# Point mutations in a two-helix minibinder against a DUF4843 domain-containing protein

## The target, the starting design and the site

The target was a DUF4843 domain-containing protein from *Sphingobacterium*, and the binder was a minibinder of 71 residues.

Target sequence: MKNSIIIAMCLLLTSCFKDYEDKLIFKDFMVEFQDAVVVSNAVGKTYPIITVRPGEHKLQVNLLGGLSESAQTIRATVVASETTALQGQHYELSQDGQIQFPANTAISSLNYVVPSLAPQTDVVLVVELQANDQVKTSGNYKTVGIRIRN

Starting design: NDEDDESEESEEALKRFIEDMEEYMEQLFNKLALLKEKGGSLTAKQKETLMEQIVLLLQRMVRVTKDYEAQ

This is the structural model for those sequences.
């Protein structure tokens, strides 16, 4: 009696553990900006604003979920309604905002360049990660503002 | 009406917080189980990536908690 119950409970635990693991692997491919997670949102915004000066910059992007044996490419786009910065004048997104994750990687970056700026420049670039067929975005951590000043 | 709206928002916020935390905990335990039970069949790069993802999940769980407490 007791031996049969113990065996049945062990089988149930094993079954739940396997099923649980498979579901999480399928559900898990998601991208987010590291700064959107670890930096507090700007006042009145749903995203942080990071201040930068002229130079080459990176925004870390995280790929969460299972292990991907294929390279993944995702893209960040400019949120026009929140952006006052002008492409070419205040910033250039490397590779048109494309972000490459080699196979079996979890950390990559959105690279961008802020050129020399006119004195007293103070503008904002807001970028947002875009989902694709295989990779979803975090609902709350897909957006970062970049305050560009000189 | 304002009290009813606040009660519905508070219930929705709590439900979302619990659902998010359950999802993140499930992802975290799945990665820990993979490292423990199948670590011998994983490459060094795969183990490194799982460890990175664990750290990233923990950071997100801290953030989700801070956001909930600020409500």
């Amino acid at each position: 009696m007791k031996n049969s119950i113990i065996i049945a409970m062990c089988l149930l635990l094993t079954s739940c553990f396997k099923d649980y693991e498979d579901k999480l692997i399928f559900k898990d491919f998601m991208v987010e900006f590291q700064d959107a997670v670890v930096v507090s949102n700007a006042v009145g915004k749903t995203y942080p604003i990071i201040t930068v000066r002229p130079g080459e910059h990176k925004l870390q992007v995280n790929l969460l979920g299972g292990l991907s044996e294929s390279a993944q490419t995702i893209r960040a786009t400019v949120v026009a309604s929140e952006t006052t910065a002008l492409q070419g004048q205040h910033y250039e997104l490397s590779q048109d905002g494309q972000i490459q994750f080699p196979a079996n990687t979890a950390i990559s970056s959105l690279n961008y360049v802020v050129p020399s700026l006119a004195p007293q420049t103070d503008v904002v670039l807001v970028v947002e990660l875009q989902a694709n067929d295989q990779v979803k975005t975090s609902g709350n951590y897909k957006t970062v503002g970049i305050r560009i000043r000189n | 009406n304002d009290e009813d709206d606040e009660s519905e928002e508070s219930e929705e916020a709590l439900k979302r917080f619990i659902e998010d935390m359950e999802e993140y905990m499930e992802q975290l335990f799945n990665k820990l189980a993979l490292l423990k039970e199948k670590g011998g069949s994983l490459t060094a790069k795969q183990k490194e990536t799982l460890m990175e993802q664990i750290v990233l999940l923990l950071q997100r769980m801290v953030r989700v908690t801070k956001d909930y407490e600020a409500q």

Mutations were tried one set after another, each on the best design so far, here called the incumbent. A variant replaced the incumbent only if it was predicted to bind better. Structures and effects on binding alike were computed from models, and none has been tested at the bench.

The starting design met the target mainly through its second helix. Near the start of that helix, Gln46, Thr49 and Leu50 lay against target Leu67, with Asn104, Thr105 and Ala106 close by. In the middle, Gln53 hydrogen-bonded through its side chain to the backbone of target Leu63, and Leu56 rested on target Asn62 and Leu64. Towards the end, Gln59 hydrogen-bonded to target Gln34, Arg60 formed a salt bridge with target Glu32, and Arg63 reached the backbone of target Ala36, Val37 and Val39. The first helix contributed less: Lys31 hydrogen-bonded to the backbone of target Gly65, and Glu37 sat against target Phe17. The site therefore offered greasy side chains, a few charges and stretches of exposed backbone.

## Gln27Trp/Arg63Val

If Gln27Trp/Arg63Val was made in this binder, binding to the target was predicted to go down sharply. The incumbent was kept. Gln27, in helix 1, had no steady target contact. Arg63, in helix 2, hydrogen-bonded to target Asn41 as well as to the backbone of Ala36, Val37 and Val39, and lay against Val37 and Tyr141. The variant gave no trustworthy placement, so its new contacts are unknown. Valine cannot form side-chain hydrogen bonds, which probably contributed, although the tryptophan was not tested separately.

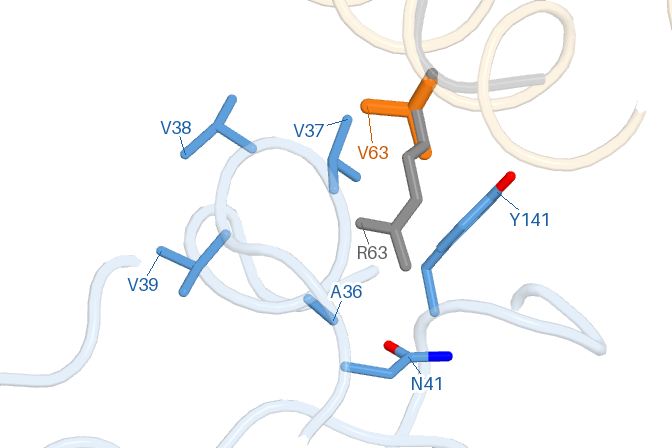
Close-up of Arg63Val laid onto the earlier design's pose, with the old side chain in gray, the new one in orange and target residues Ala36, Val37, Val38, Val39, Asn41 and Tyr141 in blue. Here and below, any dashes link polar atoms that lie close in one sampled model; the discussion ignores those that don't recur across predictions.

## Gln53Arg/Val64Trp

In the Gln53Arg/Val64Trp variant, predicted recognition of the target was much poorer, and the mutations were dropped. Gln53, in helix 2, had hydrogen-bonded to the backbone of target Leu63 and lain against Leu64 and Ala106. Val64, near the end of the same helix, had only grazed target Tyr141. The model of the variant was too uncertain to show what replaced these contacts. Arginine is longer than glutamine and charged, so it may have fitted poorly where glutamine had been, but the bulky tryptophan could equally have been at fault.

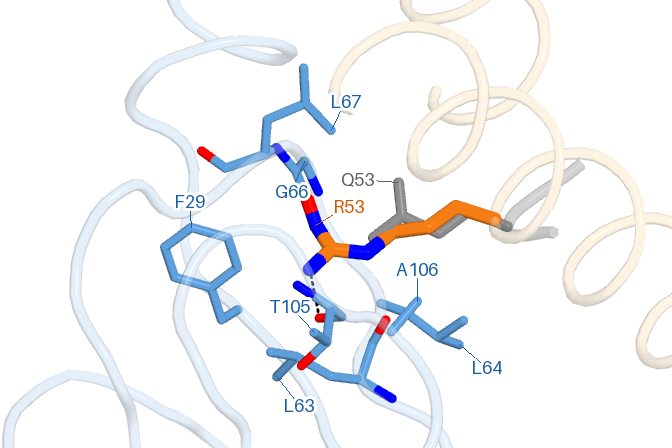
Close-up of Gln53Arg with target residues Phe29, Leu63, Leu64, Gly66, Leu67, Thr105 and Ala106.

## Asn30Arg/Arg60Met

Asn30Arg/Arg60Met in the binder, when compared with the incumbent, produced much tighter predicted binding, and both mutations were carried forward. Asn30, in helix 1, had lightly touched target Tyr20 and Leu24; Arg30 lay against Tyr20 and Ile25. In helix 2, Arg60 had paired with target Glu32 and rested on Tyr141. Met60 gave up that salt bridge but lay against Glu32, Val37, Leu64 and Tyr141. The binder also shifted on the target. Methionine's greasy side chain probably suited Val37 and Leu64 better than a charge did, but the two mutations were not separated.

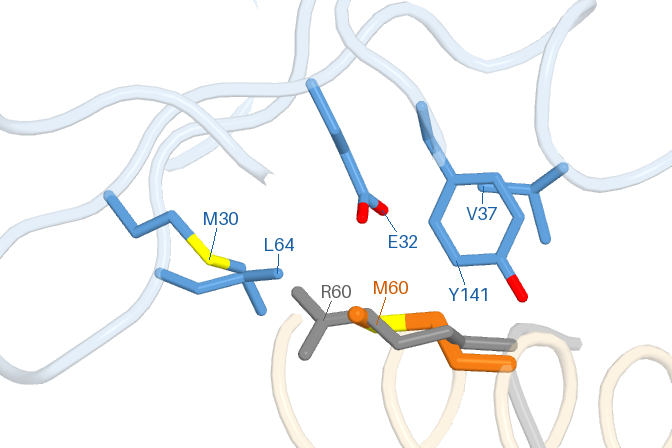
Close-up of Arg60Met with target residues Met30, Glu32, Val37, Leu64 and Tyr141.

## Asp5Ser/Leu56Pro

The Asp5Ser/Leu56Pro variant, modelled in complex with the target, was seemingly a far weaker binder, so the incumbent stood. Asp5, near the start of helix 1, had no steady target contact. Leu56, in the middle of helix 2, had lain against target Asn62 and Leu64. The modelling could not place the variant with any certainty. Proline disrupts helices, and its likely effect here was to disturb the segment carrying much of the interface.

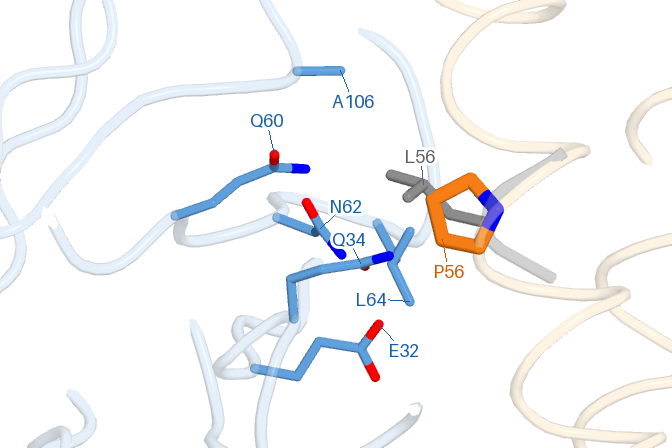
Close-up of Leu56Pro with target residues Glu32, Gln34, Gln60, Asn62, Leu64 and Ala106.

## Lys31Ser/Leu56Thr/Met60Arg

The interaction made by the Lys31Ser/Leu56Thr/Met60Arg variant was predicted to lose much of its strength against the incumbent, and none of the three mutations was kept. After the earlier shift, Lys31 in helix 1 only brushed target Gly65 and Gly66. Leu56 still covered Asn62 and Leu64, while Met60 covered Glu32, Val37, Leu64 and Tyr141. No reliable pose was found for the variant. Two greasy side chains in helix 2 had given way to polar or charged ones beside target Leu64, a plausible reason for the drop, though the three effects cannot be told apart.

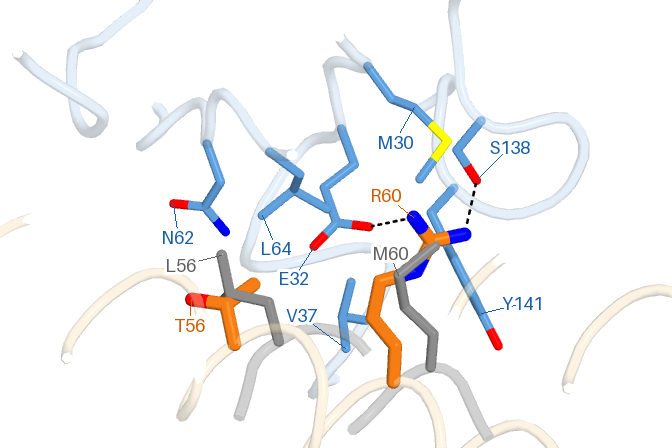
Close-up of Met60Arg and Leu56Thr with target residues Met30, Glu32, Val37, Asn62, Leu64, Ser138 and Tyr141.

## Asp5Phe/Glu6Ala

If Asp5Phe/Glu6Ala was made in this binder, binding to the target was predicted to stay put, and the incumbent was retained. Both positions lie near the start of helix 1. Neither the original acidic residues nor the phenylalanine and alanine had a steady contact with the target. Changes of charge and size so far from the site would be expected to matter little.

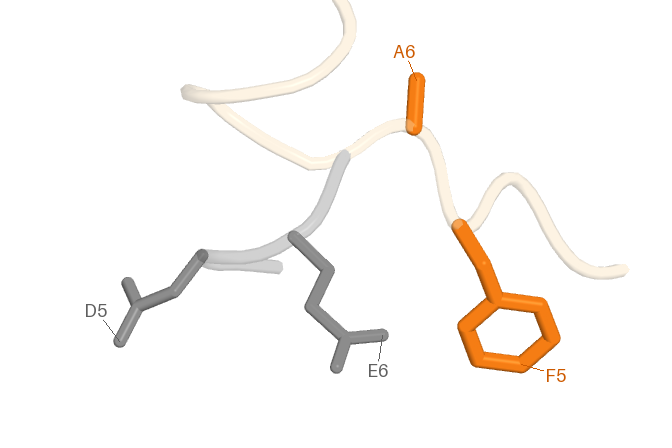
Close-up of Asp5Phe and Glu6Ala, with the old binder laid onto the new pose and no target residue close enough to be drawn.

## Glu26Gln/Lys38Arg/Leu50Met

In the Glu26Gln/Lys38Arg/Leu50Met variant, predicted recognition of the target was essentially intact; the mutations were not carried forward. In helix 1, Glu26 had lightly touched target Tyr20, and Gln26 lightly touched Asp19 instead. Position 38, at the end of that helix, met nothing on the target before or after. In helix 2, Met50 lay against target Leu67 as Leu50 had, one greasy side chain standing in for another. Tyr24 gained a hydrogen bond to target Asn140, and Lys31 one to the backbone of Gly65. The contacts do not explain why these gains left the ranking unmoved.

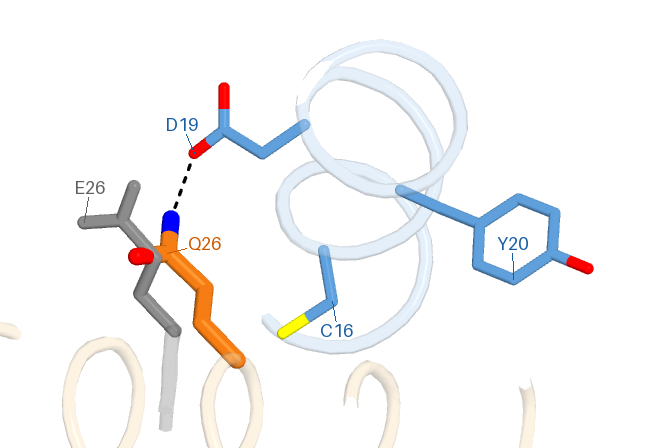
Close-up of Glu26Gln with target residues Cys16, Asp19 and Tyr20.

## Arg30His/Leu56Glu/Leu57Arg

Arg30His/Leu56Glu/Leu57Arg in the binder, when compared with the incumbent, produced much looser predicted binding, and the incumbent stayed. Arg30 had lain against target Tyr20 and Ile25. Leu56 had covered Asn62 and Leu64, and its neighbour Leu57 had lightly touched Leu64. Where the new side chains went could not be established. Putting two charges into the greasy stretch of helix 2 near target Leu64 was probably costly, but the histidine's share remains unknown.

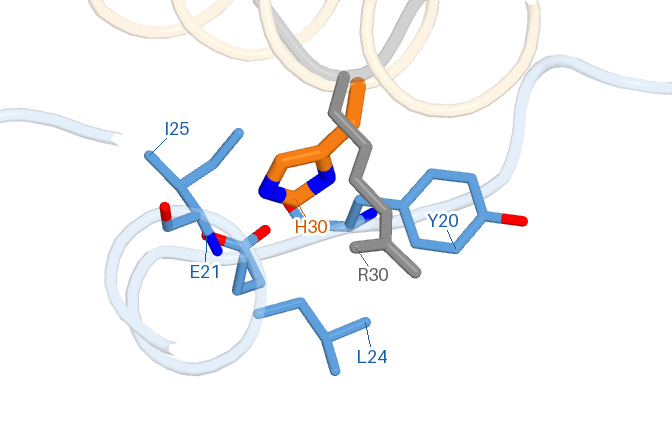
Close-up of Arg30His laid onto the earlier design's pose, with target residues Tyr20, Glu21, Leu24 and Ile25.

## Asp20Thr/Leu56Ser/Arg63Met

The Asp20Thr/Leu56Ser/Arg63Met variant, modelled in complex with the target, was seemingly a far weaker binder and was set aside. Asp20, in helix 1, had hydrogen-bonded to target Asn140. Leu56 had rested on Asn62 and Leu64, and Arg63 had held its hydrogen bonds to Asn41 and to the backbone of Ala36, Val37 and Val39. The variant's own contacts could not be read from an unsettled model. Methionine is long, like arginine, but cannot supply those hydrogen bonds, a likely part of the loss alongside the other two changes.

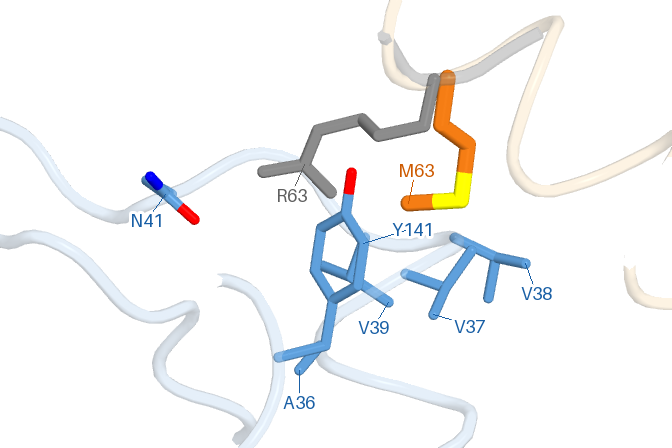
Close-up of Arg63Met laid onto the earlier design's pose, with target residues Ala36, Val37, Val38, Val39, Asn41 and Tyr141.

## Glu6Ala/Lys45Gln

The interaction made by the Glu6Ala/Lys45Gln variant was predicted to keep the strength of the incumbent, which was retained. Position 6 was again clear of the target. Lys45, near the start of helix 2, had lightly touched target Asn104 and Thr105; Gln45 did the same and also reached Ala103. The neighbouring Gln46 gained a hydrogen bond to Asn104. Lysine's charge had no acidic partner among these contacts, which may be why its loss cost nothing.

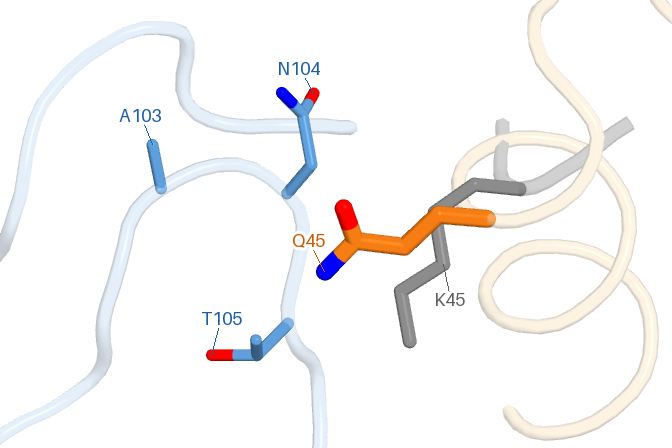
Close-up of Lys45Gln with target residues Ala103, Asn104 and Thr105.

## Asp5Phe/Lys31Asp/Leu56Ile

If Asp5Phe/Lys31Asp/Leu56Ile was made in this binder, binding to the target was predicted to go up plainly, and all three mutations were carried forward. Phe5 had no target contact, and Asp31, like Lys31, only skimmed target Gly65 and Gly66. Ile56 lay against Asn62 and Leu64 just as Leu56 had. The visible gains were elsewhere in helix 1: Glu23 formed a salt bridge with target Lys136, while Tyr24 hydrogen-bonded to Asn140 and rested on Tyr141. The new pairing of opposite charges may have helped, but the contacts do not show which mutation brought it about.

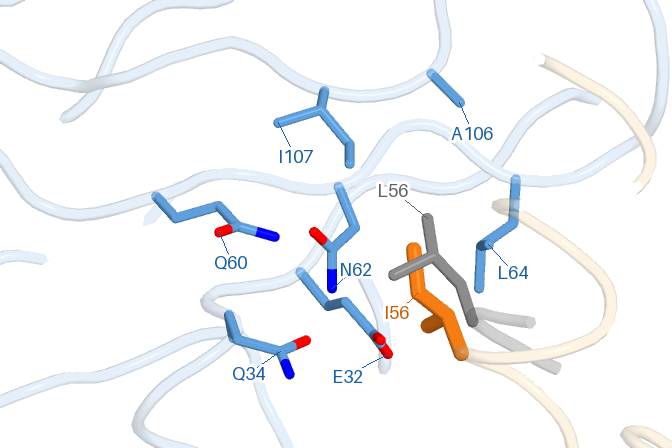
Close-up of Leu56Ile with target residues Glu32, Gln34, Gln60, Asn62, Leu64, Ala106 and Ile107.

## Asp2Asn/Met25Gly

In the Asp2Asn/Met25Gly variant, predicted recognition of the target was intact, with no gain to justify replacing the incumbent. Asp2 lies in the loose leading segment and Met25 in helix 1; neither they nor their replacements had a steady target contact. Glycine usually makes a helix more flexible, yet no penalty appeared in the ranking, perhaps because this side chain lay away from the target.

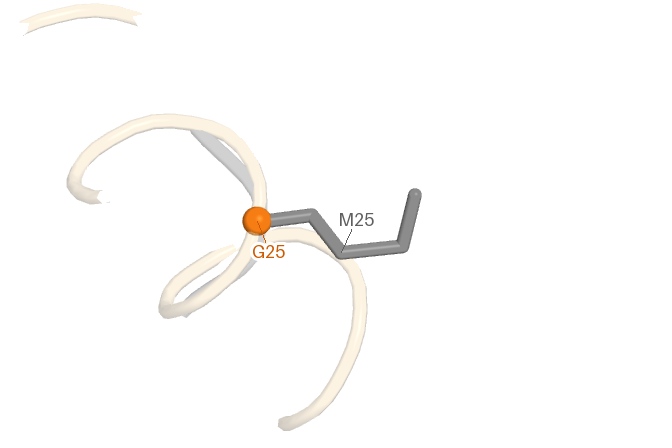
Close-up of Met25Gly, with no target residue close enough to be drawn.

## Glu23Leu/Leu34Ala

Glu23Leu/Leu34Ala in the binder, when compared with the incumbent, produced much looser predicted binding, and the incumbent was kept. Glu23 had been paired with target Lys136; Leu23 merely touched target Asp28. Further along helix 1, Leu34 had brushed target Leu24 and Gly66, and Ala34 reached neither. The binder shifted: Asp20 and Tyr24 lost their hydrogen bonds to Asn140, and Tyr24 moved from Tyr141 to target Phe29 and Met30. Leucine cannot replace a charge pair, which probably contributed, though the shortened side chain at 34 may have done so too.

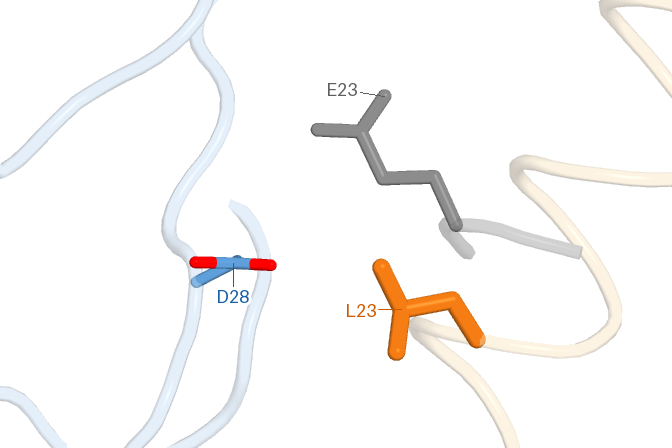
Close-up of Glu23Leu, with the old binder laid onto the new pose and target residue Asp28.

## Glu6Ala/Gln27Met

The Glu6Ala/Gln27Met variant, modelled in complex with the target, was seemingly no different as a binder, and the incumbent remained in place. Position 6 had no contact either way. Gln27, in helix 1, had lightly touched target Met30, Leu64 and Gly65; Met27 settled more firmly against Met30 and Gly65. Asp31 also gained a hydrogen bond to the backbone of Gly66. Methionine's greasy side chain suited target Met30, but the firmer contact brought no predicted advantage, and the contacts do not say why.

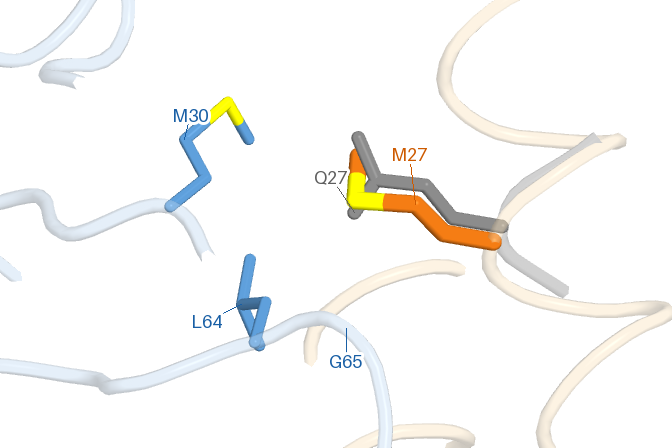
Close-up of Gln27Met with target residues Met30, Leu64 and Gly65.

## Glu6Ala/Leu14Lys/Lys45Gln

The interaction made by the Glu6Ala/Leu14Lys/Lys45Gln variant was predicted to keep the strength of the incumbent, and the mutations were left out. Positions 6 and 14, both in helix 1, were clear of the target before and after. At position 45, glutamine lightly touched the same three target residues as lysine: Ala103, Asn104 and Thr105. With the contacts unchanged, an unchanged ranking was unsurprising.

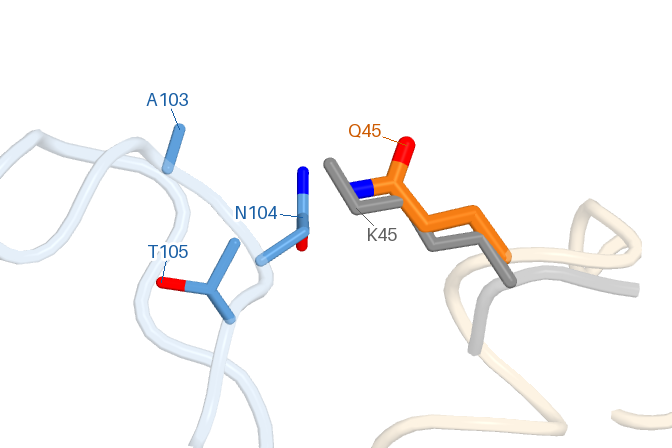
Close-up of Lys45Gln with target residues Ala103, Asn104 and Thr105.

## Ala33Ser/Lys36Leu

If Ala33Ser/Lys36Leu was made in this binder, binding to the target was predicted to stay put, so the incumbent was not replaced. Position 33, in helix 1, had no steady target contact with either residue. Lys36, near the end of that helix, had lightly touched target Phe17, and Leu36 lost even that. So slight a contact probably contributed little.

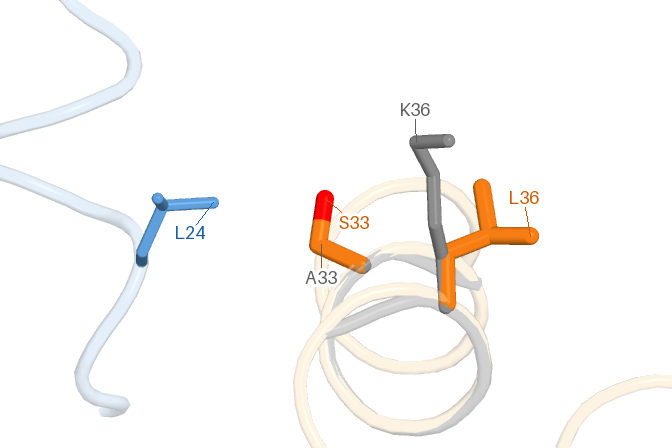
Close-up of Lys36Leu and Ala33Ser, with the old binder laid onto the new pose and target residue Leu24.

## Leu42Asn/Gln53Asn

In the Leu42Asn/Gln53Asn variant, predicted recognition of the target was much poorer, and the incumbent stood. Leu42, in the loop between the helices, had lightly touched target Leu67. Gln53 now hydrogen-bonded to the backbone of both Leu63 and Gly66 and lay against Leu64, Gly66 and Ala106. The variant had no dependable pose. Asparagine carries the same amide group as glutamine on a shorter side chain, so it may not have reached as far; the polar change in the loop may also have contributed.

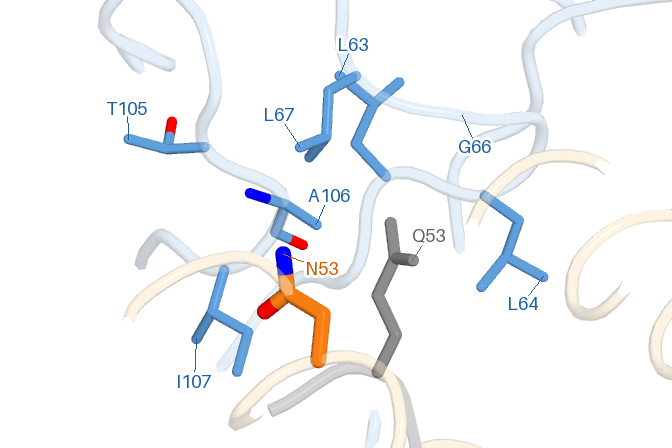
Close-up of Gln53Asn with target residues Leu63, Leu64, Gly66, Leu67, Thr105, Ala106 and Ile107.

## Gln53Arg/Val64Leu

Gln53Arg/Val64Leu in the binder, when compared with the incumbent, produced much looser predicted binding, and neither mutation was kept. Gln53 had the same backbone hydrogen bonds to lose, to target Leu63 and Gly66, while Val64 only lightly touched Tyr141. Again the variant could not be placed reliably. Val64Leu was a modest, greasy-for-greasy change, so suspicion falls more on the longer, charged arginine, though this remains an inference.

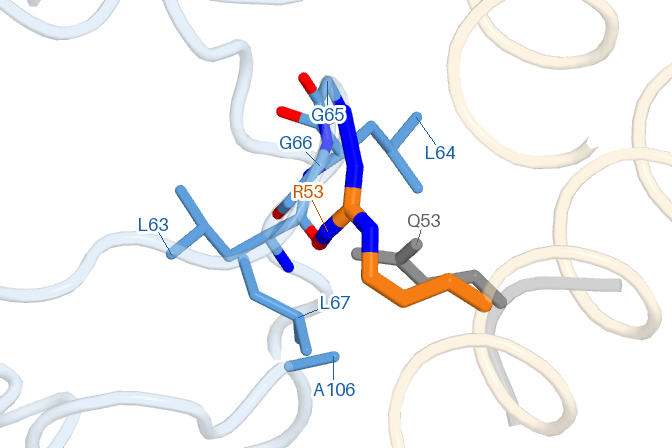
Close-up of Gln53Arg with target residues Leu63, Leu64, Gly65, Gly66, Leu67 and Ala106.

## The final design

The overall best was the Asp5Phe/Lys31Asp/Leu56Ile variant, which also carried Asn30Arg/Arg60Met. It was predicted to bind far better than the starting design, and its modelled interface was confident.

Final design: NDEDFESEESEEALKRFIEDMEEYMEQLFRDLALLKEKGGSLTAKQKETLMEQIVILLQMMVRVTKDYEAQ

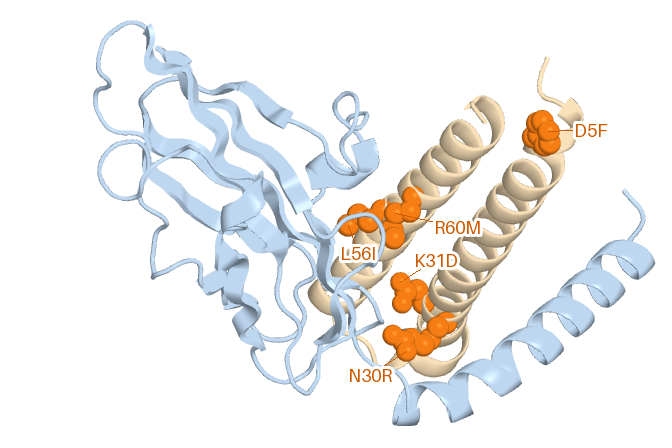
The whole final complex, with the target in pale blue, the binder in pale orange and the side chains that differ from the start as orange spheres.

## What this target wants from a binder

The predictions favored a second helix that combined greasy contacts with side chains able to hydrogen-bond to exposed target backbone. Position 53 favored glutamine, facing the backbone of target Leu63 and Gly66: arginine, tried twice, and the shorter asparagine all came with large predicted losses. Position 63 favored arginine, facing Ala36, Val37, Val39 and Asn41; valine and methionine, which cannot make its hydrogen bonds, accompanied similar losses. Each of these changes had a partner, so the evidence is consistent rather than conclusive.

Between those positions, the target's Leu64 region favored greasy side chains. At position 56, leucine and isoleucine both belonged to successful designs, whereas proline, threonine, glutamate and serine appeared only in variants predicted to be far weaker. At position 60, methionine arrived with a large predicted gain, and its return to arginine coincided with a large loss, both times alongside other changes. Thr49 and Leu50 completed this face against target Leu67, and methionine seemed acceptable at 50.

On the first helix, the predictions favored an acidic residue at 23 to meet target Lys136, with Asp20 and Tyr24 near Asn140, and arginine at 30 beside Tyr20. Support for these is thinner, since no mutation there was tested alone. Positions 6, 14, 25, 33 and 38 lay away from the target and tolerated the changes tried, as did the lightly touching position 45. The predictions therefore advise against polar or helix-breaking residues at 56, against losing the hydrogen-bonding side chains at 53 and 63, and against expecting every added contact to improve binding.